# Editing a minibinder against Nitrincola phosphohistidine phosphatase

The target is phosphohistidine phosphatase from Nitrincola, possibly just one domain of it.

Target sequence: MSKPITKLTEITILRHATAQDRNLPIDDRRRELVDKGFNQLERVVAFCRRNDLTPARLLSSPYPRAFQTASYLYQHLLHCPKPQILESLSLMTPTASLLDDLMGMDDKAVWLVGHEPDIGLLIASLTHIPVDHLDIKKASLTRLLWDKQQGTAQLLWSLPCALMK

Starting binder: VIFKFSDNKSATITPSKLEGGEEPYIIVLNKDNKKTVYAFPSKIFDLSDEDLLDIADLLFEILSSSDDDD

Here is the predicted structure of the unmutated complex.
């Protein structure tokens, strides 16, 4: 008798931590994490260590605030892989482009570091939760169980940074 | 379980069971006719009704906080 086929892909989504104020006279694409952002990531890493949460594959937007977030995980979680850039995680990239890239991957588990509103749109597209029913704070973790064959996901948990104790 | 804070503010917390054997709590916050949905891992915690109320209160506080821009 054949073994049941495992169909679920685990997607973990980390919204980048707090960065420089958007109203500052600097190029938005170049905004970097600030002290508050690093304090949030310290909490995220401590939570991940306590719960044995380590990425098997870590993908990041090329924007410094996202890549710094991903790099912090790499530097502070044992066995965390080096972040790889996925251009479709860039701010304001169509959700279909990101889904096409994810569909082409064989990984059973992946962590994505990205931006709002793109994260909310991805979650809504996969779960059918209305996007206006989602509240994705900076440095939050959201985990989905994705059935690639059905094209749908279930929300497993969502955790604002303030609840990571 | 349902926590009603006022006519326009409530939280509904429902256990669930996913195909992978995971059993999150689904939390729906209602305030001023707007819904917000969260899922919270049940396996990590053996939560009492008091614990669930505390989680709902904290989520309402987080929801009301400003979280500008990306």
């Amino acid at each position: 008798m054949s073994k049941p086929i495992t169909k679920l892909t685990e997607i973990t989504i980390l919204r980048h931590a707090t960065a420089q104020d958007r109203n500052l006279p600097i190029d938005d694409r170049r905004r970097e994490l600030v002290d508050k952002g690093f304090n949030q990531l310290e909490r995220v890493v401590a939570f991940c260590r306590r719960n044995d949460l380590t990425p098997a594959r870590l993908l990041s937007s090329p924007y410094p605030r996202a890549f710094q977030t991903a790099s912090y995980l790499y530097q502070h979680l044992l066995h965390c892989p080096k972040p790889q850039i996925l251009e479709s995680l860039s701010l304001m990239t169509p959700t279909a482009s990101l889904l096409d890239d994810l569909m082409g991957m064989d990984d059973k588990a992946v962590w994505l570091v990205g931006h709002e509103p793109d994260i909310g749109l991805l979650i809504a597209s996969l779960t059918h939760i209305p996007v206006d029913h989602l509240d994705i704070k900076k440095a939050s973790l959201t985990r989905l169980l994705w059935d690639k064959q059905q094209g749908t996901a279930q929300l497993l948990w969502s955790l604002p940074c303030a609840l990571m104790k | 379980v349902i926590f009603k804070f006022s006519d326009n503010k409530s939280a509904t917390i429902t256990p669930s069971k996913l195909e992978g054997g995971e059993e999150p709590y689904i939390i729906v916050l209602n305030k001023d006719n707007k819904k917000t949905v969260y899922a919270f891992p049940s396996k990590i915690f053996d939560l009492s009704d008091e614990d669930l109320l505390d989680i709902a209160d904290l989520l309402f506080e987080i929801l009301s906080s400003s979280d500008d821009d990306d």

All structures and binding outcomes here were computed, and none was measured.

## Proline 24 to alanine, lysine 35 to glutamate, leucine 58 to isoleucine, aspartate 70 to glutamate

The binder's strand residues Pro24 and Lys35 touched target Leu156 and His133, respectively, and helical Leu58 touched target Leu163. Terminal Asp70 formed a salt bridge with target Arg15 and hydrogen bonds with His16, Arg31, Arg65 and Glu116.

This candidate was predicted to bind much less strongly than the starting design. Ile58 kept its contact, but the other replacements only grazed the target. Glutamate preserved the terminal charge, so its extra length may have spoiled the fit.

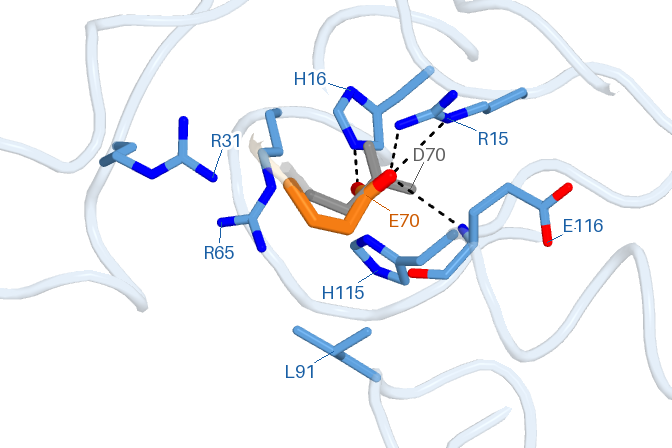
Aspartate 70 to glutamate near target Arg15, His16 and Arg65, with the old side chain gray, the new one orange and target residues blue. These views use one predicted model apiece and draw its polar contacts as dashes; the text goes by what most predictions agree on, which may be fewer bonds.

## Phenylalanine 40 to valine, leucine 58 to glutamate, isoleucine 62 to valine, leucine 63 to valine

Strand residue Phe40 lay against target Leu159 and Leu163. From the binder's helix, Leu58 touched target Leu163, Ile62 touched Lys137, Pro160, Ala162 and Leu163, and Leu63 touched Asp135.

My guess from the prediction is that these edits strengthened binding, and all four entered the current lead. The valines made fewer contacts, but Glu58 still touched target Leu163 and added a salt bridge to Lys165. That charge pairing was a plausible contributor, though never tested alone.

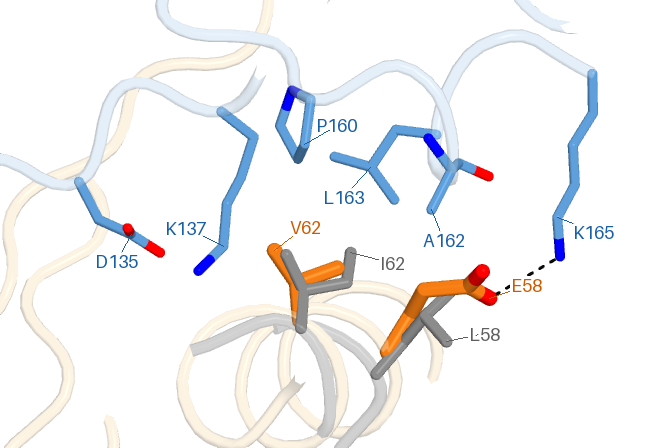
Isoleucine 62 to valine and leucine 58 to glutamate, with target Pro160, Leu163 and Lys165.

## Leucine 18 to methionine, alanine 39 to glutamate, proline 41 to leucine

Loop residue Leu18 touched target Gln154 and Leu156. On the binder's strand, Ala39 paired backbones with target Ser158 beside Leu155 and Trp157, while Pro41 rested on Trp157 and Leu159.

Our model estimated that these edits greatly diminished binding. It found no reliable pose, so I could only suspect that a charge at position 39 suited its hydrophobic neighbors poorly.

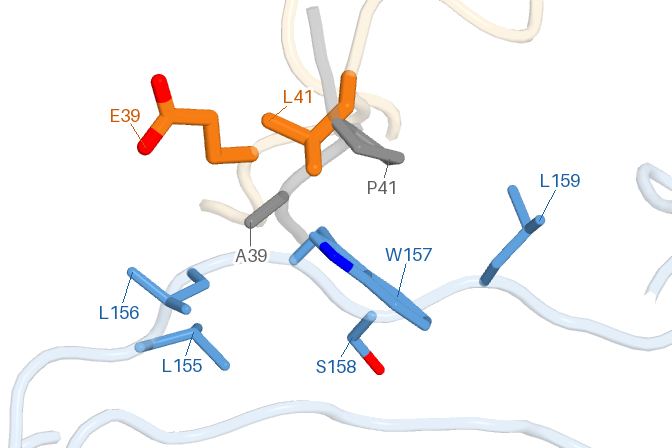
Alanine 39 to glutamate and proline 41 to leucine, with target Leu155, Trp157 and Leu159.

## Proline 41 to arginine, isoleucine 44 to phenylalanine, phenylalanine 45 to tyrosine

Pro41 sat on target Trp157 and Leu159. In the following loop, Ile44 touched target Phe47, Asn51 and Trp157, and Phe45 touched Leu159.

The variant probably bound less strongly than the current lead, going by the prediction. Phe44 reached more target residues and Tyr45 hydrogen-bonded to the backbone of target Leu163, but Arg41 lost Leu159. Larger side chains may have disturbed the surrounding fit.

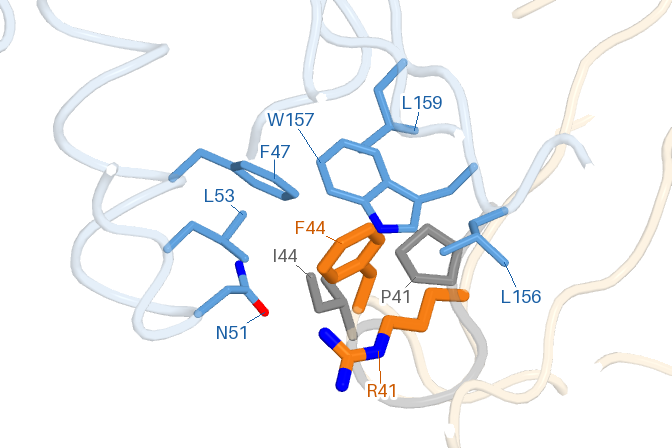
Isoleucine 44 to phenylalanine and proline 41 to arginine, with target Phe47, Trp157 and Leu159.

## Glutamate 22 to aspartate, proline 24 to alanine, glutamate 58 to lysine, serine 64 to glutamate

Loop residue Glu22 grazed target Leu156, where Pro24 rested, and Glu58 paired with target Lys165. Ser64, in the helix, had no lasting contact.

My reading of the prediction is that these edits weakened binding. Ala24 hardly reached the target, and neither Asp22 nor Glu64 engaged it. Lys58 lost the salt bridge, probably replacing attraction with repulsion.

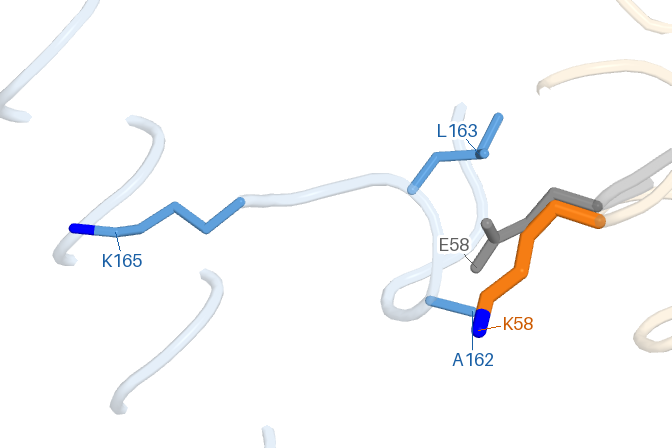
Glutamate 58 to lysine, with target Leu163 and Lys165.

## Lysine 35 to arginine, isoleucine 55 to methionine, valine 62 to isoleucine

Lys35 touched target His133, helical Ile55 touched target Leu163, and Val62 sat against target Lys137 and Pro160.

Our model estimated essentially no change in binding, and the current lead stayed. Arg35 kept its contact, Ile62 regained target Ala162 and Leu163, and Met55 largely withdrew. The gains and losses may have canceled.

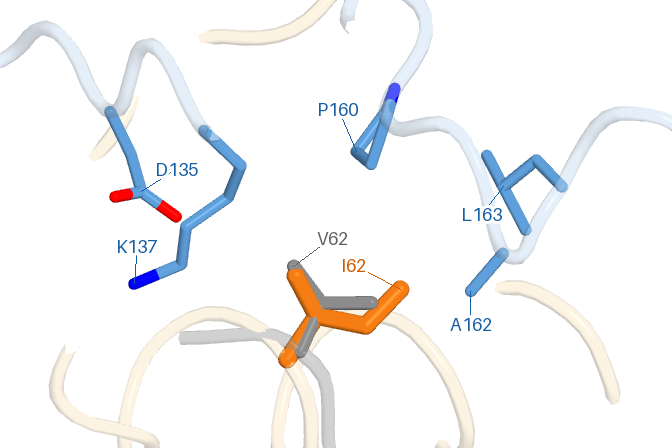
Valine 62 to isoleucine, with target Lys137, Pro160, Ala162 and Leu163.

## Leucine 18 to glutamine, glutamate 22 to glutamine, valine 62 to alanine

Leu18 lay on target Gln154 and Leu156, Glu22 skimmed target Leu156 and Trp157, and Val62 touched target Lys137 and Pro160.

This candidate was expected to bind much less strongly. Gln18 hydrogen-bonded to target Gln154 but left Leu156, which Gln22 now touched. Ala62 gained a backbone hydrogen bond to target Lys137 but stopped packing against it. The new polar contacts apparently could not replace the lost hydrophobic packing.

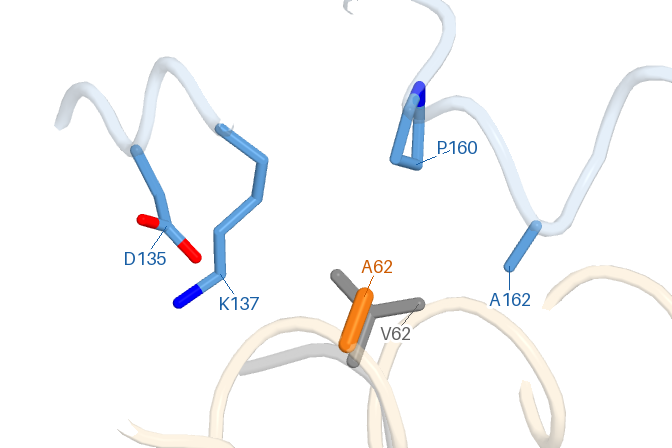
Valine 62 to alanine, with target Lys137 and Pro160.

## Valine 37 to phenylalanine, alanine 39 to glutamate, isoleucine 44 to leucine, valine 62 to alanine

Strand residues Val37 and Ala39 paired backbones with target His133 and Ser158, respectively. Ile44 touched target Phe47, Asn51 and Trp157, and Val62 touched target Lys137 and Pro160.

My guess, based on the model, is that binding weakened sharply. No dependable pose emerged, so contacts could not explain why. Bulk and charge along the pairing strand were plausible culprits.

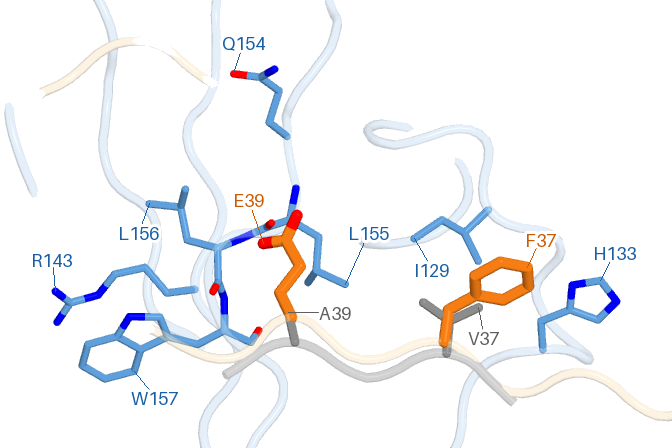
Alanine 39 to glutamate and valine 37 to phenylalanine, laid onto the earlier design's pose near target Ile129, His133 and Trp157.

## Lysine 35 to histidine, tyrosine 38 to histidine, aspartate 68 to tryptophan, aspartate 70 to asparagine

Lys35 touched target His133, while strand residue Tyr38 hydrogen-bonded to target Asp135 and lay against Ser158 and Pro160. In the tail, Asp68 and Asp70 both paired with target Arg15.

Our model estimated a large drop in binding. His35 kept its contact, but His38 only brushed the target, Trp68 disengaged, and Asn70 lost target Arg15 and His16. Removing negative charge beside an arginine-rich site probably contributed.

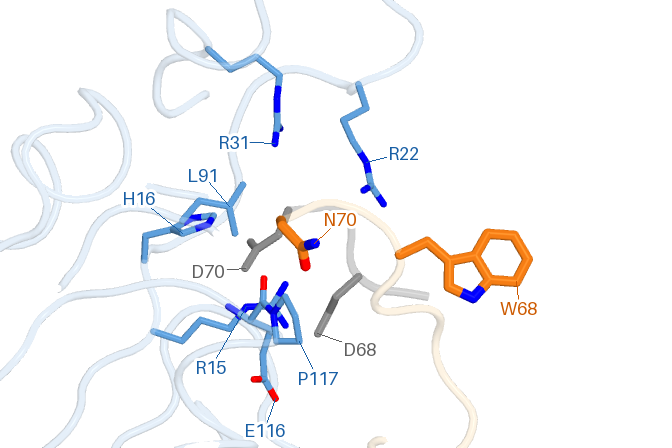
Aspartate 70 to asparagine and aspartate 68 to tryptophan, with target Arg15, His16 and Arg31.

## Alanine 39 to tyrosine, glutamate 58 to leucine, aspartate 68 to tryptophan

Ala39 sat against target Leu155 and Trp157. Glu58 and Asp68 formed salt bridges with target Lys165 and Arg15, respectively.

The variant probably bound far less strongly, according to the model. Both salt bridges disappeared. Tyr39 reached target Ile129 and Leu156, but the binder's Val37, Tyr38 and Val40 each lost packing, suggesting that the ring crowded its own strand.

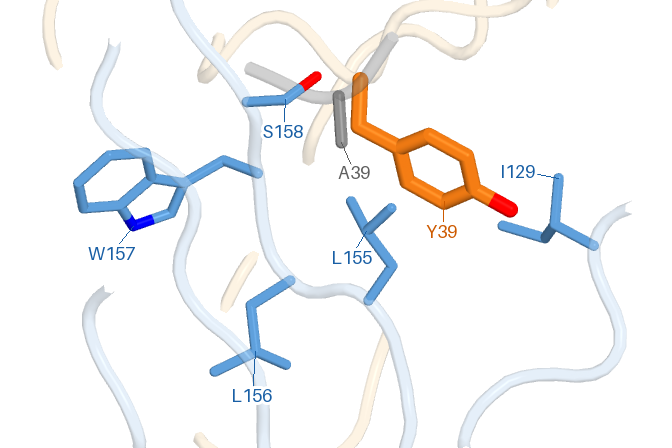
Alanine 39 to tyrosine, with target Ile129, Leu155 and Trp157.

## Threonine 36 to alanine, leucine 59 to threonine, valine 63 to phenylalanine

Strand residue Thr36 and helical Val63 only skimmed the area around target Asp135, whereas helical Leu59 rested on target Pro160 and Leu163.

I took the prediction to mean much weaker binding. No trustworthy pose was available, but short, polar threonine may have covered that hydrophobic patch poorly.

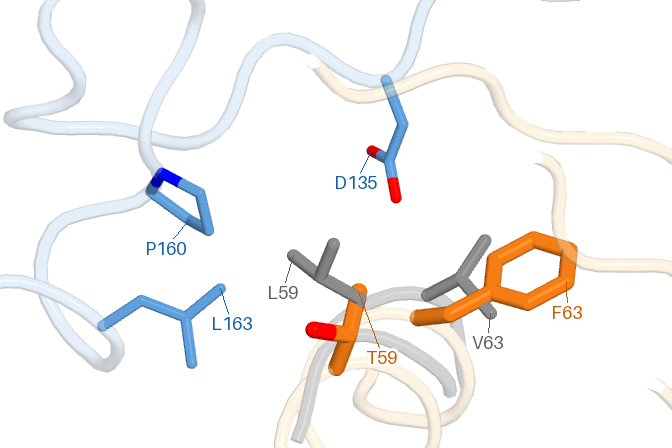
Leucine 59 to threonine and valine 63 to phenylalanine, with target Asp135, Pro160 and Leu163.

## Glutamate 22 to leucine, leucine 59 to alanine, valine 62 to isoleucine

Glu22 grazed target Leu156 and Trp157. Leu59 covered target Pro160 and Leu163, with Val62 alongside on Pro160 and Lys137.

Our model estimated greatly diminished binding and again could not place the binder reliably. Ile62 had been tolerated earlier, so shrinking Leu59 was my main suspect, although Leu22 could not be excluded.

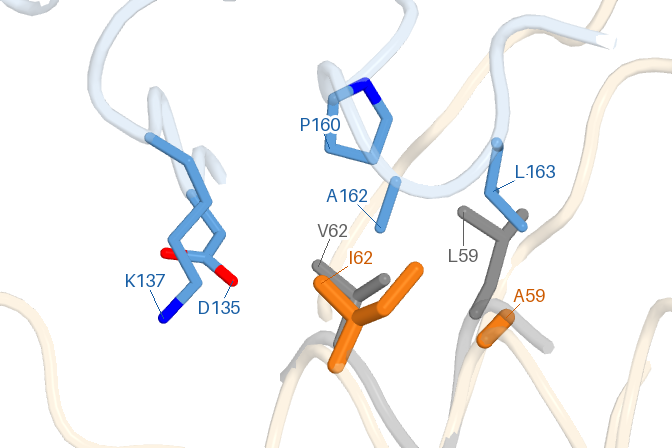
Valine 62 to isoleucine and leucine 59 to alanine, with target Lys137, Pro160 and Leu163.

## Proline 24 to threonine, isoleucine 44 to methionine, glutamate 58 to tyrosine

Pro24 touched target Leu156, Ile44 touched target Phe47, Asn51 and Trp157, and Glu58 paired with target Lys165.

This candidate was predicted to bind less strongly. Thr24 kept its contact, while Met44 added target Leu53 and Tyr58 added target Ala162. The extra packing seemingly did not compensate for the lost salt bridge.

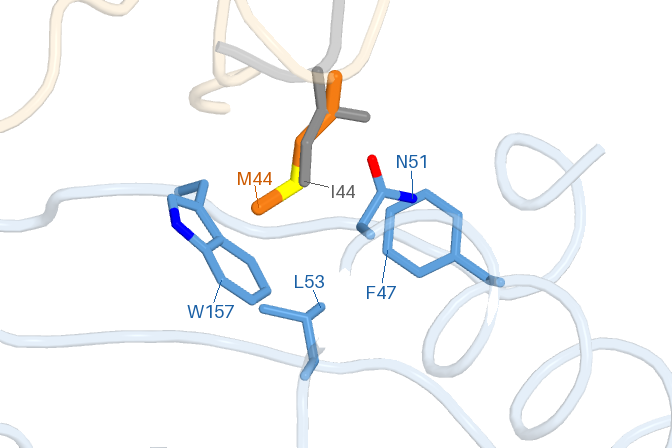
Isoleucine 44 to methionine, with target Phe47, Leu53 and Trp157.

## Proline 24 to alanine, alanine 39 to isoleucine, proline 41 to threonine, aspartate 70 to phenylalanine

Pro24, Ala39 and Pro41 lined the target stretch from Leu155 to Leu159, and Asp70 engaged target Arg15 and His16.

My guess from the model is that binding weakened greatly. Ile39 preserved its contacts, but Ala24 disengaged and Thr41 lost target Leu159. Phe70 lay against target Arg22, Leu91, Glu116 and Pro117, probably a poor exchange for aspartate's salt bridge and side-chain hydrogen bonding.

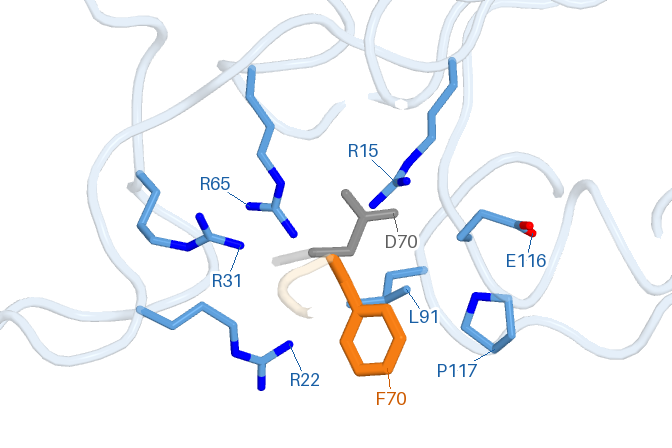
Aspartate 70 to phenylalanine, with target Arg15, Arg22, Leu91 and Pro117.

## Proline 41 to isoleucine, serine 65 to glycine, aspartate 68 to serine, aspartate 70 to leucine

Pro41 touched target Trp157 and Leu159. In the tail, Ser65 brushed target Lys137, and both aspartates paired with target Arg15.

Our model estimated that binding fell steeply, and it gave no convincing pose. Neither serine nor leucine can form a salt bridge, so the tail may have lost its hold.

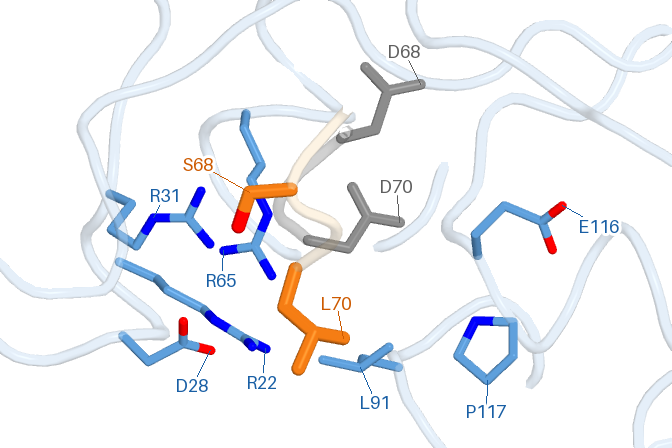
Aspartate 70 to leucine and aspartate 68 to serine, with target Arg22, Arg31 and Arg65.

## Glutamate 22 to glutamine, lysine 34 to arginine, proline 41 to serine, serine 66 to histidine

Glu22 grazed target Leu156 and Trp157, strand residue Lys34 grazed target Asp132, and tail residue Ser66 had no stable contact. Pro41 sat on target Trp157 and Leu159.

The variant probably bound less strongly, judging by the prediction. Among the replacements, only Ser41 steadily touched the target, and it lost Leu159. Tyr38 also lost its hydrogen bond to target Asp135, so proline's rigid ring may have helped position the strand.

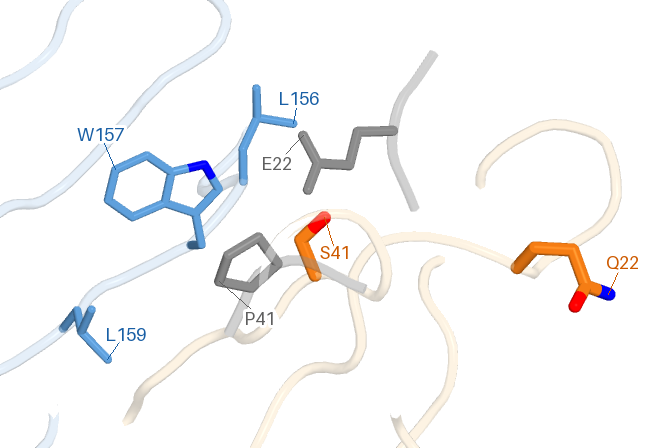
Proline 41 to serine and glutamate 22 to glutamine, with target Leu156, Trp157 and Leu159.

## Valine 37 to isoleucine, alanine 39 to serine, phenylalanine 45 to leucine

Val37 touched target Ile129 and paired with His133. Ala39 touched target Leu155 and Trp157 and paired with Ser158, while Phe45 touched target Leu159.

My reading of the prediction is that binding strengthened, and all three edits joined the current lead. Backbone pairing survived, Ile37 now leaned on target His133, and Leu45 added target Phe47. Ser39 gained hydrogen bonds to target Ser158 and the Leu156 backbone. Serine plausibly supplied a hydroxyl without crowding the strand, though no edit was isolated.

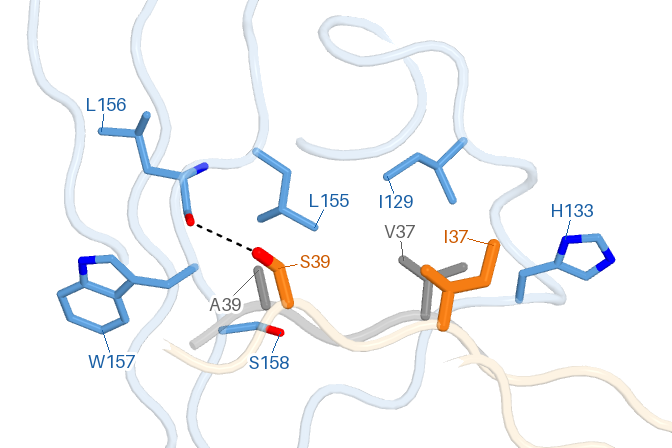
Alanine 39 to serine and valine 37 to isoleucine, with target His133, Leu156 and Ser158.

## Glutamate 19 to leucine, tyrosine 38 to threonine, aspartate 69 to threonine

Loop residue Glu19 skimmed target Leu8 and Leu156, and Tyr38 hydrogen-bonded to target Asp135 while touching Pro160. Tail residue Asp69 contacted target Arg22 and Lys138.

Our model estimated diminished binding. Leu19 made no lasting contact, both threonines only brushed the target, and the binder's Ser39 and Leu59 lost contacts too. Threonine was probably too short to take over tyrosine's role.

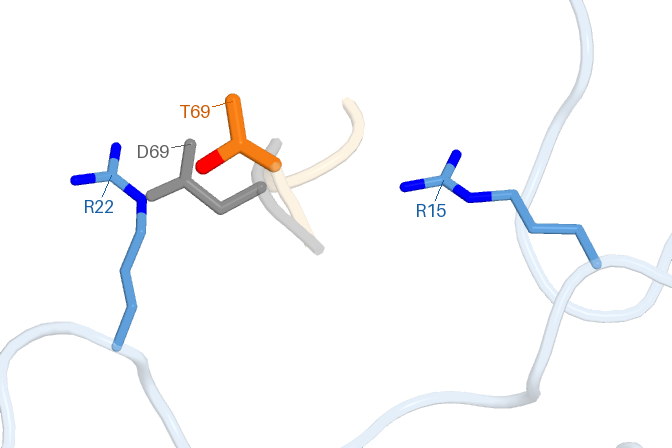
Aspartate 69 to threonine, with target Arg15 and Arg22.

## The final design and what the target wants

The best design was predicted to bind far more strongly than the start, with a confidently modelled interface. It carried valine at positions 40, 62 and 63, plus Ile37, Ser39, Leu45 and Glu58.

Final binder: VIFKFSDNKSATITPSKLEGGEEPYIIVLNKDNKKTIYSVPSKILDLSDEDLLDIADELFEVVSSSDDDD

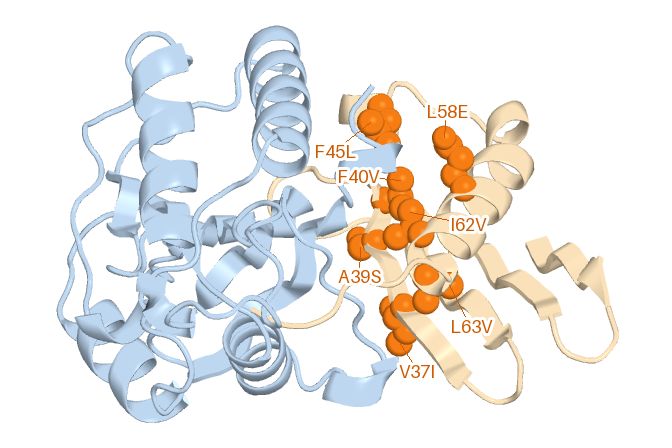
The whole final complex, with the target pale blue, the binder pale orange and side chains that differ from the start as orange spheres.

Since edits always came in groups, each preference was an inference. The predictions favored a binder strand pairing with target His133 and Ser158, with a branched aliphatic residue at 37, tyrosine at 38, a small residue such as serine at 39, and proline at 41. For hydrophobic packing, they favored Ile44 and Leu45 near target Phe47, and Leu59 with valine or isoleucine at 62 over target Pro160. They also favored negative charge, with Glu58 facing target Lys165 and an aspartate-rich tail, especially Asp70, at the site around target Arg15 and His16.

The predictions argued against bulk or negative charge at 39, replacing Pro41 or Asp70, shortening Tyr38 or Leu59, alanine at 62, and trading salt bridges for extra packing.